Reading an antibody interface with cytochrome c, swap by swap

The target is cytochrome c from Alphaproteobacteria: MQPVVSIKELMDSTVDPAADGVWDAVGTITTASGVDHHQPRSDEEWQAVRRHAVTLAEAMNLVMLDGRHAAPTGTRPGLGEQAPAQIEAAIRANPAQFDQFATATRDVAIDMVRAIDRHDVDAVMKLGGTLDDRCESCHVTYWYPNSPRPKT

The starting antibody Fv, with each chain numbered sequentially, is: VH: EVQLVQSGAEVKKPGASVKVSCKASGYIFTRHNIHWVRQAPGQGLEWIGGIMIRYGFRRYRRKFQGRVTMTADTSTSTVYMELSSLRSEDTAVYYCARGKGSSSSSKVTLDYWGQGTLVTVSS VL: DVQVTQSPSSLSASVGDRVTITCRSSQSVDSYFGGTTLSWYLHKPGKAPQLLIYDISNRASGVPDRFSGSGSGTDFTLTISSLQPEDFATYYCLQDDYGLGTFGQGTKVEIK

Backbone model:
């Protein structure tokens, strides 16, 4: 089985929208009358969030397919990014490490599905932070190894 | 709801510096980049630069390179823009704006804006 | 550096008119695979600018369907199908080139 698109395209088309769908589903909003809690409030709304979490989990499996290029041919590196060829070389040098980052992110998405099935808003909110940390660990390693900010 | 609230108006003399703040709320601060845009009287919008909050990278329009510094304080969810060696042509309304998309994207698409801060440079 | 030119610089129109504003860039935009894109903003005096269109043709949340964006390569168009009283403002395109933003000079839409 061969990848159809680059990692960049998979992130833009699938991973990022799915993660946003989960992150945007819960939170707090300060209003004139106090603090309001944004959350799913119907079975349909919970199912929409669940579809995002499932999409995210499966997309992480796709990220691990061998032979996927970092970006489309001719792509220039963005601000602070190392070049696509350097990213690909880093992945080839230790593919097990790359797969560990993807698996760690997938496992958070699976935990998210379970929390969503329980309608557990606090767990979804906490897992949203864990998800951010997992995405960040991979990004700082392969795209931003020269970041002046240490990973927290 | 996403909000960007900027510090108040400033009056400065030529040669001085100004530091404008932009406090973000309603989203996870490190997930989005922050950009600064200005509009001088009678002129159009002009992009000054941006900061990648999570990674600490900054990019400035060439004409501002060496005079502008953007910093972020994650503990207060606040971005600062400092412009030094002010000239009368730096008189403008300065806006902060949030980058659409994640912090791993350097794209300049500005979905939420601060209210603006008037900086007046006069002798 | 990228240059972005809007046309016209100003126009006069009546409520109900169809309005077309163009934006031309010195560099090609390829938002599908590239690190470049183009967006449109509305700006009224005393207010913050407002995102109307992102990635060439996508309406931002809450933007009425009378606003549409189109174009490819170096030529882009914002269309307002039936001008409303609240649409009299200055419109800007913004080109992003790998994290470097460039605004057009603006198009002022005035009451006739």
């Amino acid at each position: 089985m061969q990848p159809v698109v680059s990692i960049k395209e998979l992130m833009d088309s699938t991973v990022d929208p799915a993660a946003d769908g989960v992150w945007d589903a819960v939170g707090t909003i300060t209003t004139a009358s106090g603090v309001d809690h944004h959350q799913p409030r119907s079975d349909e709304e919970w199912q929409a969030v669940r579809r995002h979490a499932v999409t995210l989990a499966e997309a992480m499996n796709l990220v691990m397919l061998d032979g996927r290029h970092a970006a489309p041919t001719g792509t220039r590196p963005g601000l602070g990014e190392q070049a696509p060829a350097q990213i690909e070389a880093a992945i080839r040098a230790n593919p097990a490490q790359f797969d560990q980052f993807a698996t760690a992110t997938r496992d958070v998405a699976i935990d998210m599905v379970r929390a969503i099935d329980r309608h557990d808003v606090d767990a979804v909110m906490k897992l949203g932070g864990t998800l951010d940390d997992r995405c960040e660990s991979c990004h700082v390693t392969y795209w931003y190894p020269n970041s002046p900010r240490p990973k927290t | 709801e996403v909000q960007l609230v900027q510090s108040g108006a400033e009056v400065k003399k030529p040669g001085a510096s100004v530091k404008v703040s932009c406090k973000a709320s309603g989203y996870i601060f490190t997930r989005h980049n922050i950009h600064w845009v200005r509009q001088a009287p009678g002129q159009g919008l002009e992009w000054i630069g941006g900061i990648m909050i999570r990674y600490g990278f900054r990019r400035y329009r060439r004409k501002f390179q060496g005079r502008v510094t953007m910093t972020a304080d994650t503990s207060t969810s606040t971005v600062y823009m400092e412009l030094s060696s002010l000239r009368s042509e730096d008189t403008a309304v300065y806006y902060c704006a949030r980058g659409k998309g994640s912090s791993s994207s350097s794209k300049v698409t500005l979905d939420y804006w601060g209210q603006g801060t008037l900086v007046t440079v006069s002798s | 550096d990228v240059q972005v030119t809007q046309s016209p610089s100003s126009l006069s129109a009546s409520v109900g008119d169809r309005v077309t504003i163009t934006c031309r860039s010195s560099q090609s935009v390829d938002s599908y695979f590239g690190g470049t894109t183009l967006s449109w903003y509305l700006h009224k005096p005393g207010k913050a600018p407002q995102l109307l269109i992102y990635d060439i043709s996508n309406r931002a949340s809450g933007v009425p369907d009378r606003f549409s964006g189109s174009g490819s390569g170096t030529d882009f168009t914002l269309t307002i199908s039936s001008l409303q009283p609240e649409d009299f403002a200055t419109y800007y395109c913004l080109q992003d080139d790998y994290g470097l933003g460039t605004f057009g000079q603006g198009t002022k839409v005035e009451i006739k």

All structures here are computed, and each change in binding reflects how a model rates the variant's predicted interface, not a measurement.

What happens with heavy-chain Arg54→Asp, in CDR-H2? Predicted binding is sharply reduced. In the starting design, our first parent, the arginine forms salt bridges with the target's Asp132 and Glu136. With aspartate, the model cannot place the antibody with confidence, so there are no new contacts to read. The likely trouble is that a negative side chain now faces an acidic patch.

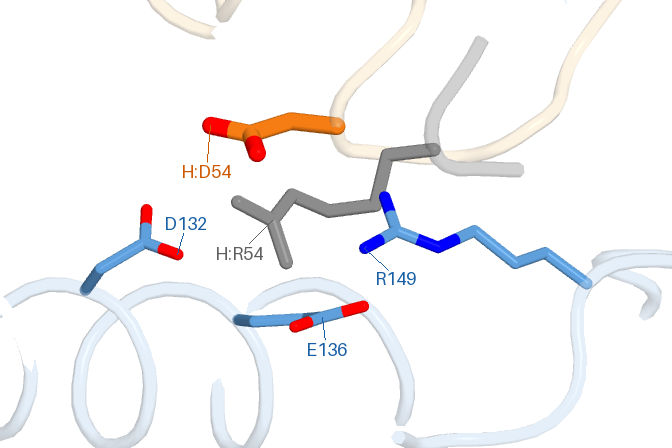
Heavy-chain Arg54→Asp, with the old side chain in gray, the new one in orange, and target residues Asp132, Glu136 and Arg149 in blue. Throughout, dashed lines are the polar contacts of just the one model drawn; some don't hold up in repeat predictions, and the text doesn't count them.

How does heavy-chain Phe57→Leu fare in the same loop? It also brings a large reduction in predicted binding. The parent's phenylalanine lies against the target's Leu79, Gly80, Tyr144, Ser147 and Pro148, spanning stretches that are far apart in sequence. The variant yields no reliable pose. Leucine is still hydrophobic, but this parent may depend on the broader surface of the ring.

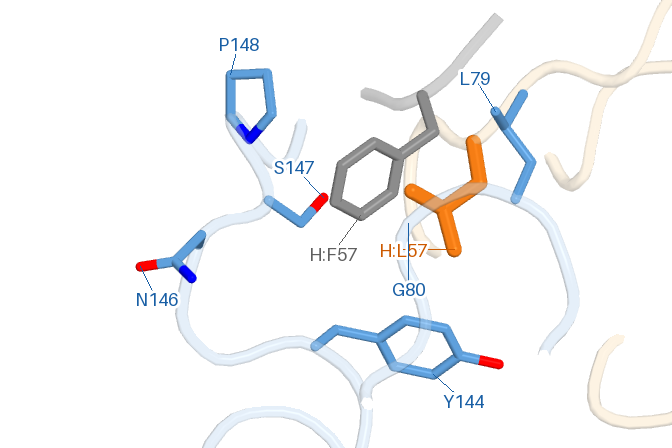
Heavy-chain Phe57→Leu among target residues Leu79, Gly80, Tyr144, Ser147 and Pro148.

What about heavy-chain Arg31→Val, in CDR-H1? Predicted binding is reduced, and the starting design remains the parent. Arg31 rests on the target's Trp23, a pairing that suits arginine's long chain and flat, charged tip. A short, branched valine probably cannot reach as far, though the variant's placement is too uncertain to confirm that.

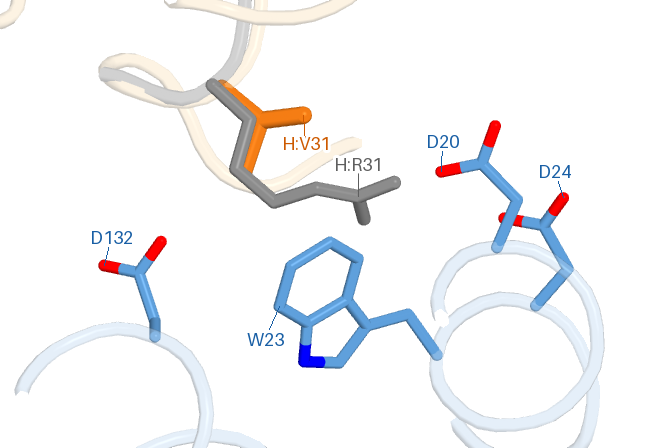
Heavy-chain Arg31→Val, laid onto the parent's pose, near target residues Asp20, Trp23, Asp24 and Asp132.

What does the paired heavy-chain swap Gly26→Thr/Ile28→His do in CDR-H1? It improves predicted binding, and this variant becomes the parent. Neither original residue touches the target consistently, whereas Thr26 meets the target's Ile29 and His28 meets its Gly128. Elsewhere, heavy-chain Arg31 gains a salt bridge to target Asp24, and heavy-chain Tyr55 trades its hydrogen bond with target Glu136 for hydrogen bonding and packing with His139. A wider footprint plausibly helps, but because the swaps arrive together, neither can take the credit alone.

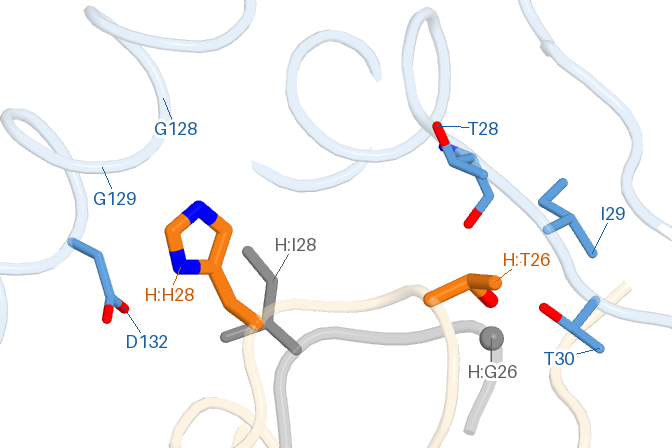
Heavy-chain Gly26→Thr/Ile28→His beside target residues Thr28, Ile29, Thr30, Gly128 and Gly129.

What if a CDR-H2 side chain is removed altogether, with heavy-chain Arg54→Gly? Predicted binding is reduced relative to the new parent. The arginine pairs with the target's Asp132 and leans on Glu136, while glycine only grazes the target's Glu136 and Arg149. Glycine adds no repelling charge, so this result and the aspartate result together suggest that the long, positive side chain is useful in itself. Arg54 stays.

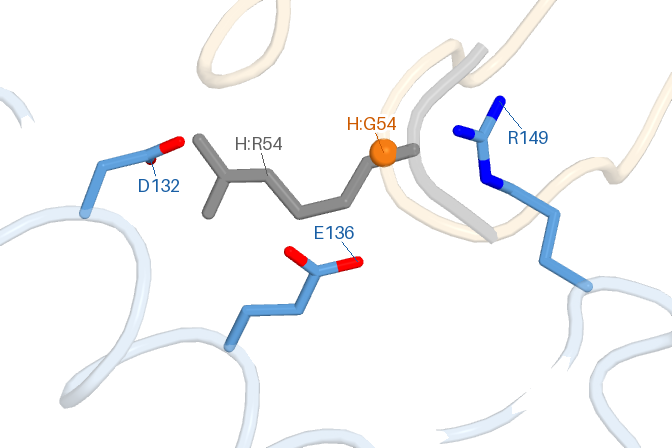
Heavy-chain Arg54→Gly with target residues Asp132, Glu136 and Arg149.

How does the design respond to light-chain Gly35→Tyr, in CDR-L1? Predicted binding is improved, and the swap is carried forward. Glycine has no lasting contact here. Tyrosine settles against the target's Lys8, Thr75, Gly78 and Glu81, and makes a hydrogen bond to that glutamate. Light-chain Tyr98 also picks up packing with target Pro77 and Gly78. Tyrosine seems suited to this partly polar surface because it offers a ring to cover the loop and a hydroxyl that can bond to an acid.

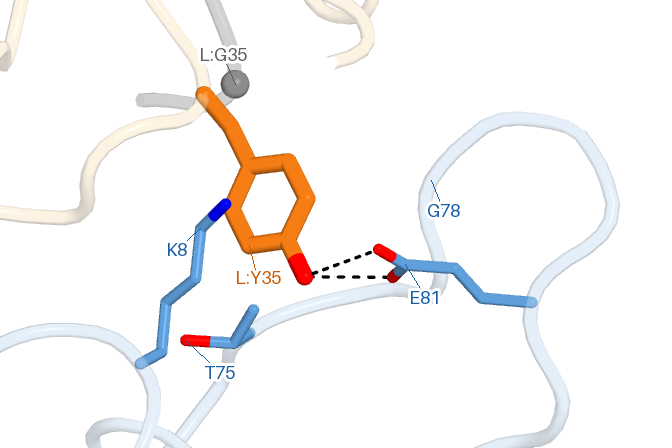
Light-chain Gly35→Tyr with target residues Lys8, Thr75, Gly78 and Glu81.

What comes of heavy-chain Ser106→Asp, in CDR-H3? The result is reduced predicted binding, so serine is kept. Serine only brushes the target's Leu79, while aspartate presses against it. Closer contact need not be favorable: a carboxylate beside a hydrophobic side chain probably gives up some water without gaining a polar partner in return.

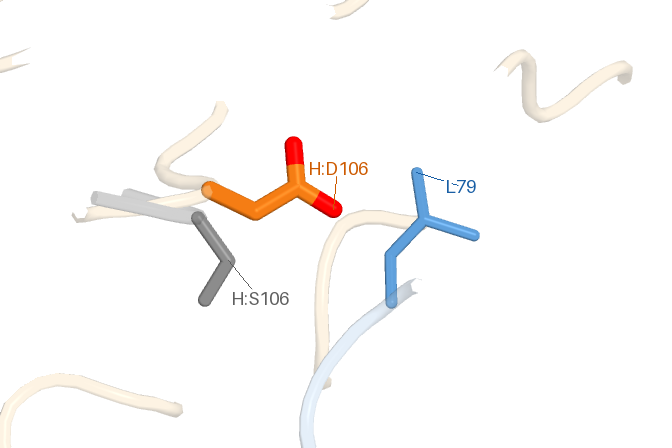
Heavy-chain Ser106→Asp next to the target's Leu79.

Where does light-chain Phe33→Met, in CDR-L1, leave the design? Predicted binding is essentially unchanged, and the parent keeps its phenylalanine. The ring sits against the target's Pro72, whereas methionine makes only glancing contact with Lys8, Asp12 and Pro72. Light-chain Tyr98 also loses touch with target Gly78. That these losses cost so little suggests snug ring packing at position 33 is dispensable.

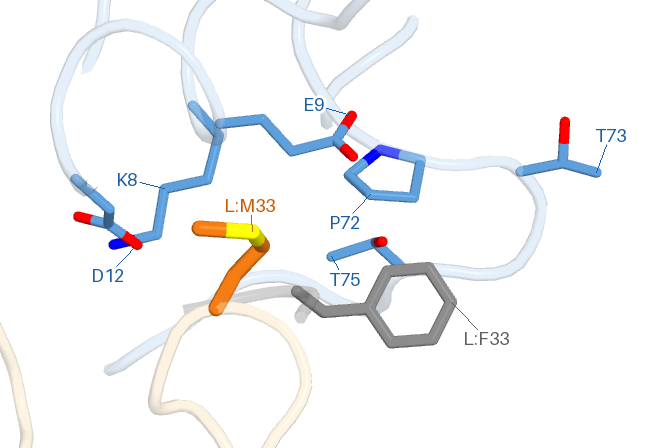
Light-chain Phe33→Met near target residues Lys8, Glu9, Asp12 and Pro72.

What is the effect of light-chain Tyr98→Glu, in CDR-L3? It reduces predicted binding and is dropped. Tyrosine lies along the target's Arg76, Pro77 and Gly78. Glutamate holds on to Arg76 and forms a salt bridge with it, but leaves the rest of that stretch, and light-chain Tyr35 loses its packing against target Glu81. The new charge pair apparently cannot make up for a ring that covers the loop.

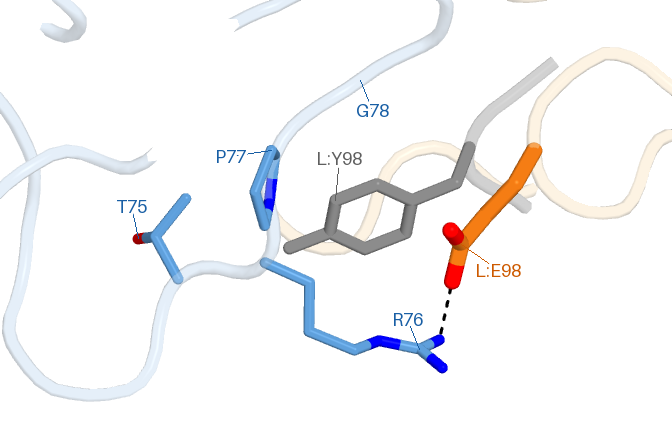
Light-chain Tyr98→Glu along target residues Thr75, Arg76, Pro77 and Gly78.

How does heavy-chain Phe57→Leu behave in the current parent's CDR-H2? This time predicted binding is about the same, and Phe57 is retained. Leucine still meets the target's Leu79, Gly80 and Tyr144, but no longer Ser147 or Pro148. Elsewhere in the heavy chain, Met52 loses contact with target Tyr144, Tyr55 loses its backbone hydrogen bond with target Ser147, and Ser104 gains a hydrogen bond to target Asp16. The same swap is very costly in the starting design, so the contacts since added in CDR-H1 and CDR-L1 may make the interface less reliant on this ring.

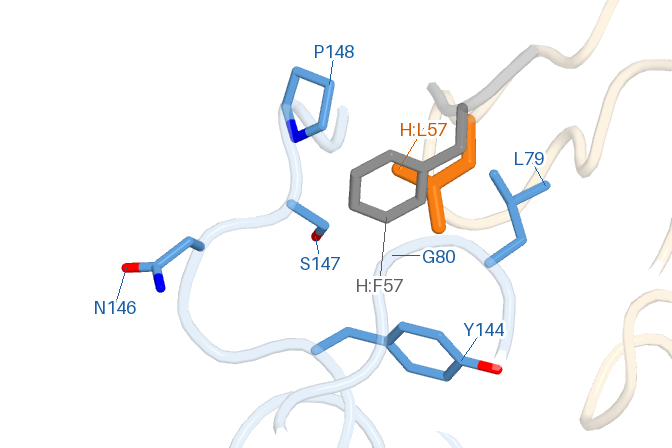
Heavy-chain Phe57→Leu with target residues Leu79, Gly80, Tyr144, Asn146, Ser147 and Pro148.

And heavy-chain Arg59→Lys, further along CDR-H2? Predicted binding holds roughly level, leaving the parent as it is. Both residues rest against the target's Leu79. Each has a long hydrocarbon stem and a positive tip, and the stem is probably what the leucine needs.

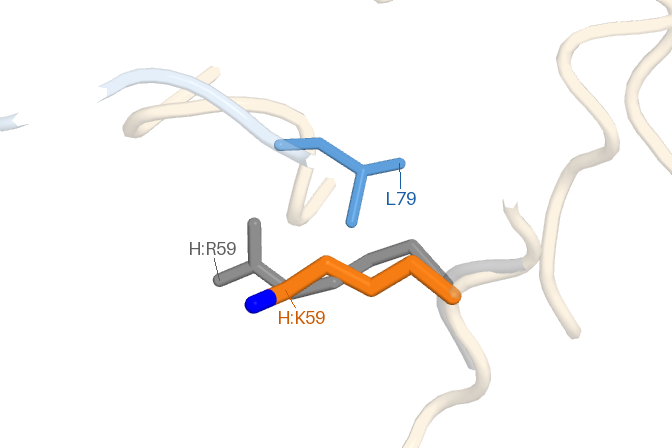
Heavy-chain Arg59→Lys beside the target's Leu79.

What follows from heavy-chain Tyr55→His, also in CDR-H2? There is little change in predicted binding, and tyrosine stays. In the parent it touches the target's His139, Val140 and Tyr144 and has a backbone hydrogen bond with Ser147. Histidine keeps the Tyr144 contact and hydrogen-bonds to target Glu136 and Ser147. Heavy-chain Arg54 gains a salt bridge to Glu136, while heavy-chain Arg31 loses its bridges to target Asp20 and Asp24. The smaller ring appears to trade packing for polar contacts about evenly.

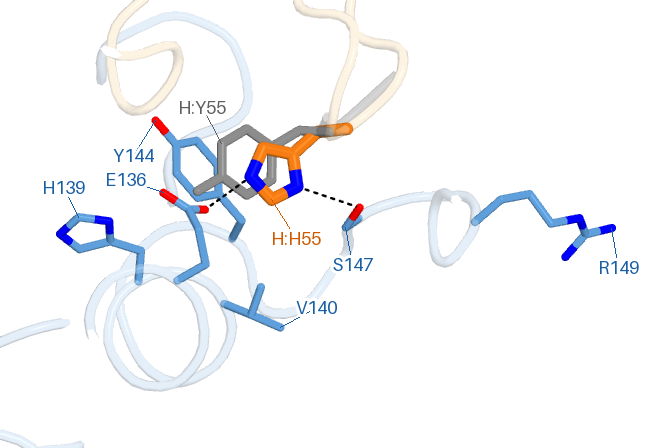
Heavy-chain Tyr55→His among target residues Glu136, His139, Val140, Tyr144 and Ser147.

How does heavy-chain Tyr55→Leu compare with the parent? Predicted binding is greatly reduced, and the swap is set aside. Leucine preserves the contact with target Tyr144 and the backbone bond with Ser147, but gives up His139 and Val140. Heavy-chain Met52 also comes away from Tyr144, and small gains elsewhere do not compensate. Histidine loses the His139 and Val140 packing without a penalty, so that loss alone cannot be the explanation. More likely, leucine suffers from having neither a flat ring nor a polar group.

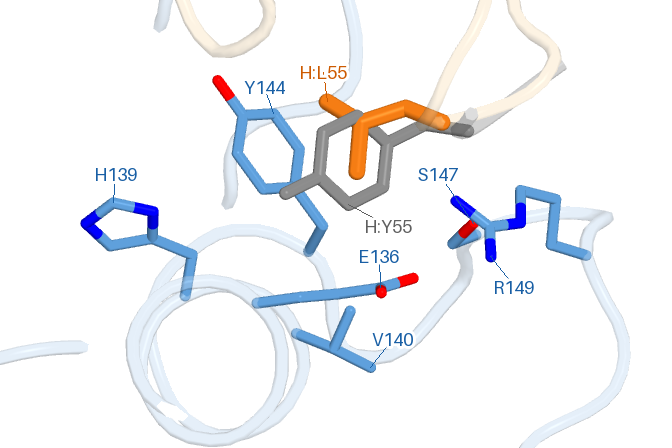
Heavy-chain Tyr55→Leu with target residues Glu136, His139, Val140, Tyr144 and Ser147.

What does heavy-chain Ser103→Leu do in CDR-H3? Predicted binding improves, making this variant the parent. Serine has no stable contact, whereas leucine nestles among the target's Asp16, Trp23, Cys135 and His139. Its heavy-chain neighbor Ser102 now hydrogen-bonds to target Asp20 and touches Trp23, although heavy-chain Arg31 loses its salt bridges to Asp20 and Asp24. Leucine probably fills a partly hydrophobic hollow between the target's helices and helps seat the loop.

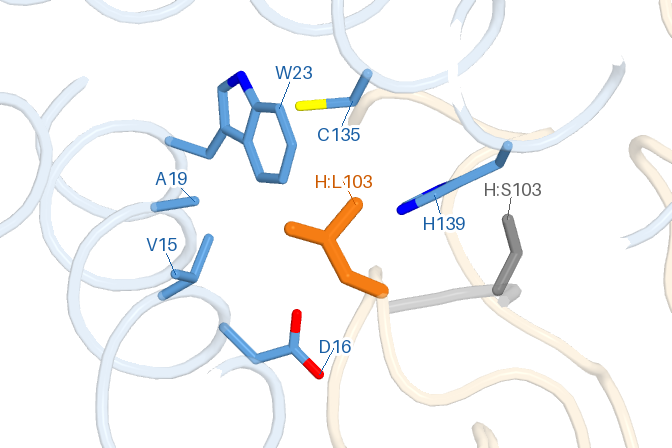
Heavy-chain Ser103→Leu, with the old binder laid onto the new pose, among target residues Val15, Asp16, Ala19, Trp23, Cys135 and His139.

Back in CDR-H2, what happens with heavy-chain Tyr55→Arg? Predicted binding is strongly reduced, so the parent stands. Here tyrosine lies against the target's Val140, Tyr144 and Ser147. Arginine keeps Tyr144 and forms a salt bridge with target Glu136, but loses the backbone bond with Ser147. Heavy-chain Met52 again leaves Tyr144, and heavy-chain Ile53 and Ser102 lose backbone hydrogen bonds with target Arg149 and Asp20, respectively. Taken with histidine and leucine, this points to a need for an aromatic ring that charge pairing cannot replace.

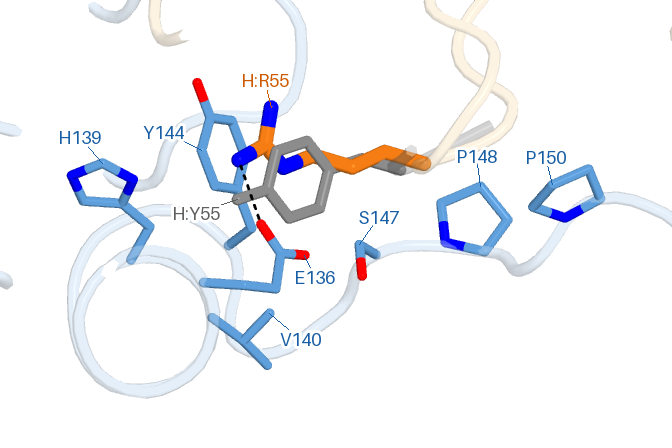
Heavy-chain Tyr55→Arg near target residues Glu136, His139, Val140, Tyr144 and Ser147.

The best design overall combines heavy-chain Gly26→Thr/Ile28→His/Ser103→Leu with light-chain Gly35→Tyr. Its predicted binding is greatly improved over the start, and its interface is modelled with moderate confidence.

Its sequence is: VH: EVQLVQSGAEVKKPGASVKVSCKASTYHFTRHNIHWVRQAPGQGLEWIGGIMIRYGFRRYRRKFQGRVTMTADTSTSTVYMELSSLRSEDTAVYYCARGKGSLSSSKVTLDYWGQGTLVTVSS VL: DVQVTQSPSSLSASVGDRVTITCRSSQSVDSYFGYTTLSWYLHKPGKAPQLLIYDISNRASGVPDRFSGSGSGTDFTLTISSLQPEDFATYYCLQDDYGLGTFGQGTKVEIK

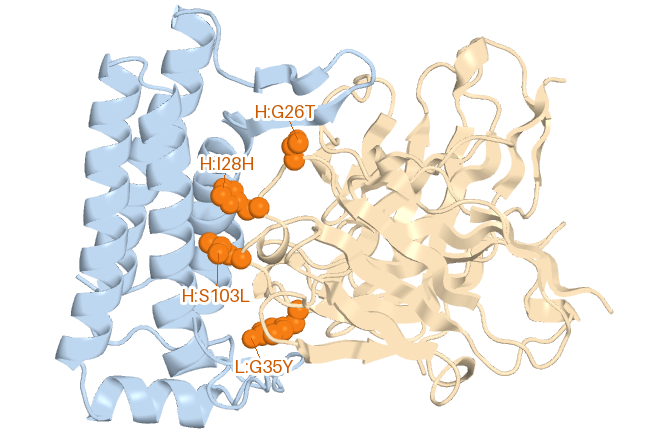
The whole final complex, with the target in pale blue, the antibody in pale orange, and side chains that differ from the start as orange spheres.

For this target, the predictions favor a CDR-H2 with a long, positive side chain at heavy-chain 54, facing the target's Asp132 and Glu136, and an aromatic ring at heavy-chain 55, against its Tyr144. Phenylalanine is the safer choice at heavy-chain 57, since leucine is tolerated only in a parent with a broader interface. Arginine is preferred to valine at heavy-chain 31, beside target Trp23.

They also favor putting idle positions to work: a hydrophobic leucine at heavy-chain 103 near target Trp23 and Cys135, threonine and histidine together at heavy-chain 26 and 28, and a tyrosine at light-chain 35 that joins light-chain Tyr98 on the target's Thr75 to Glu81 loop. Light-chain 33 accepts methionine, and heavy-chain 59 accepts lysine. The choices they disfavor are acids at heavy-chain 54 or 106, glycine at heavy-chain 54, leucine at heavy-chain 55, and giving up the ring at heavy-chain 55 or light-chain 98 in exchange for a salt bridge.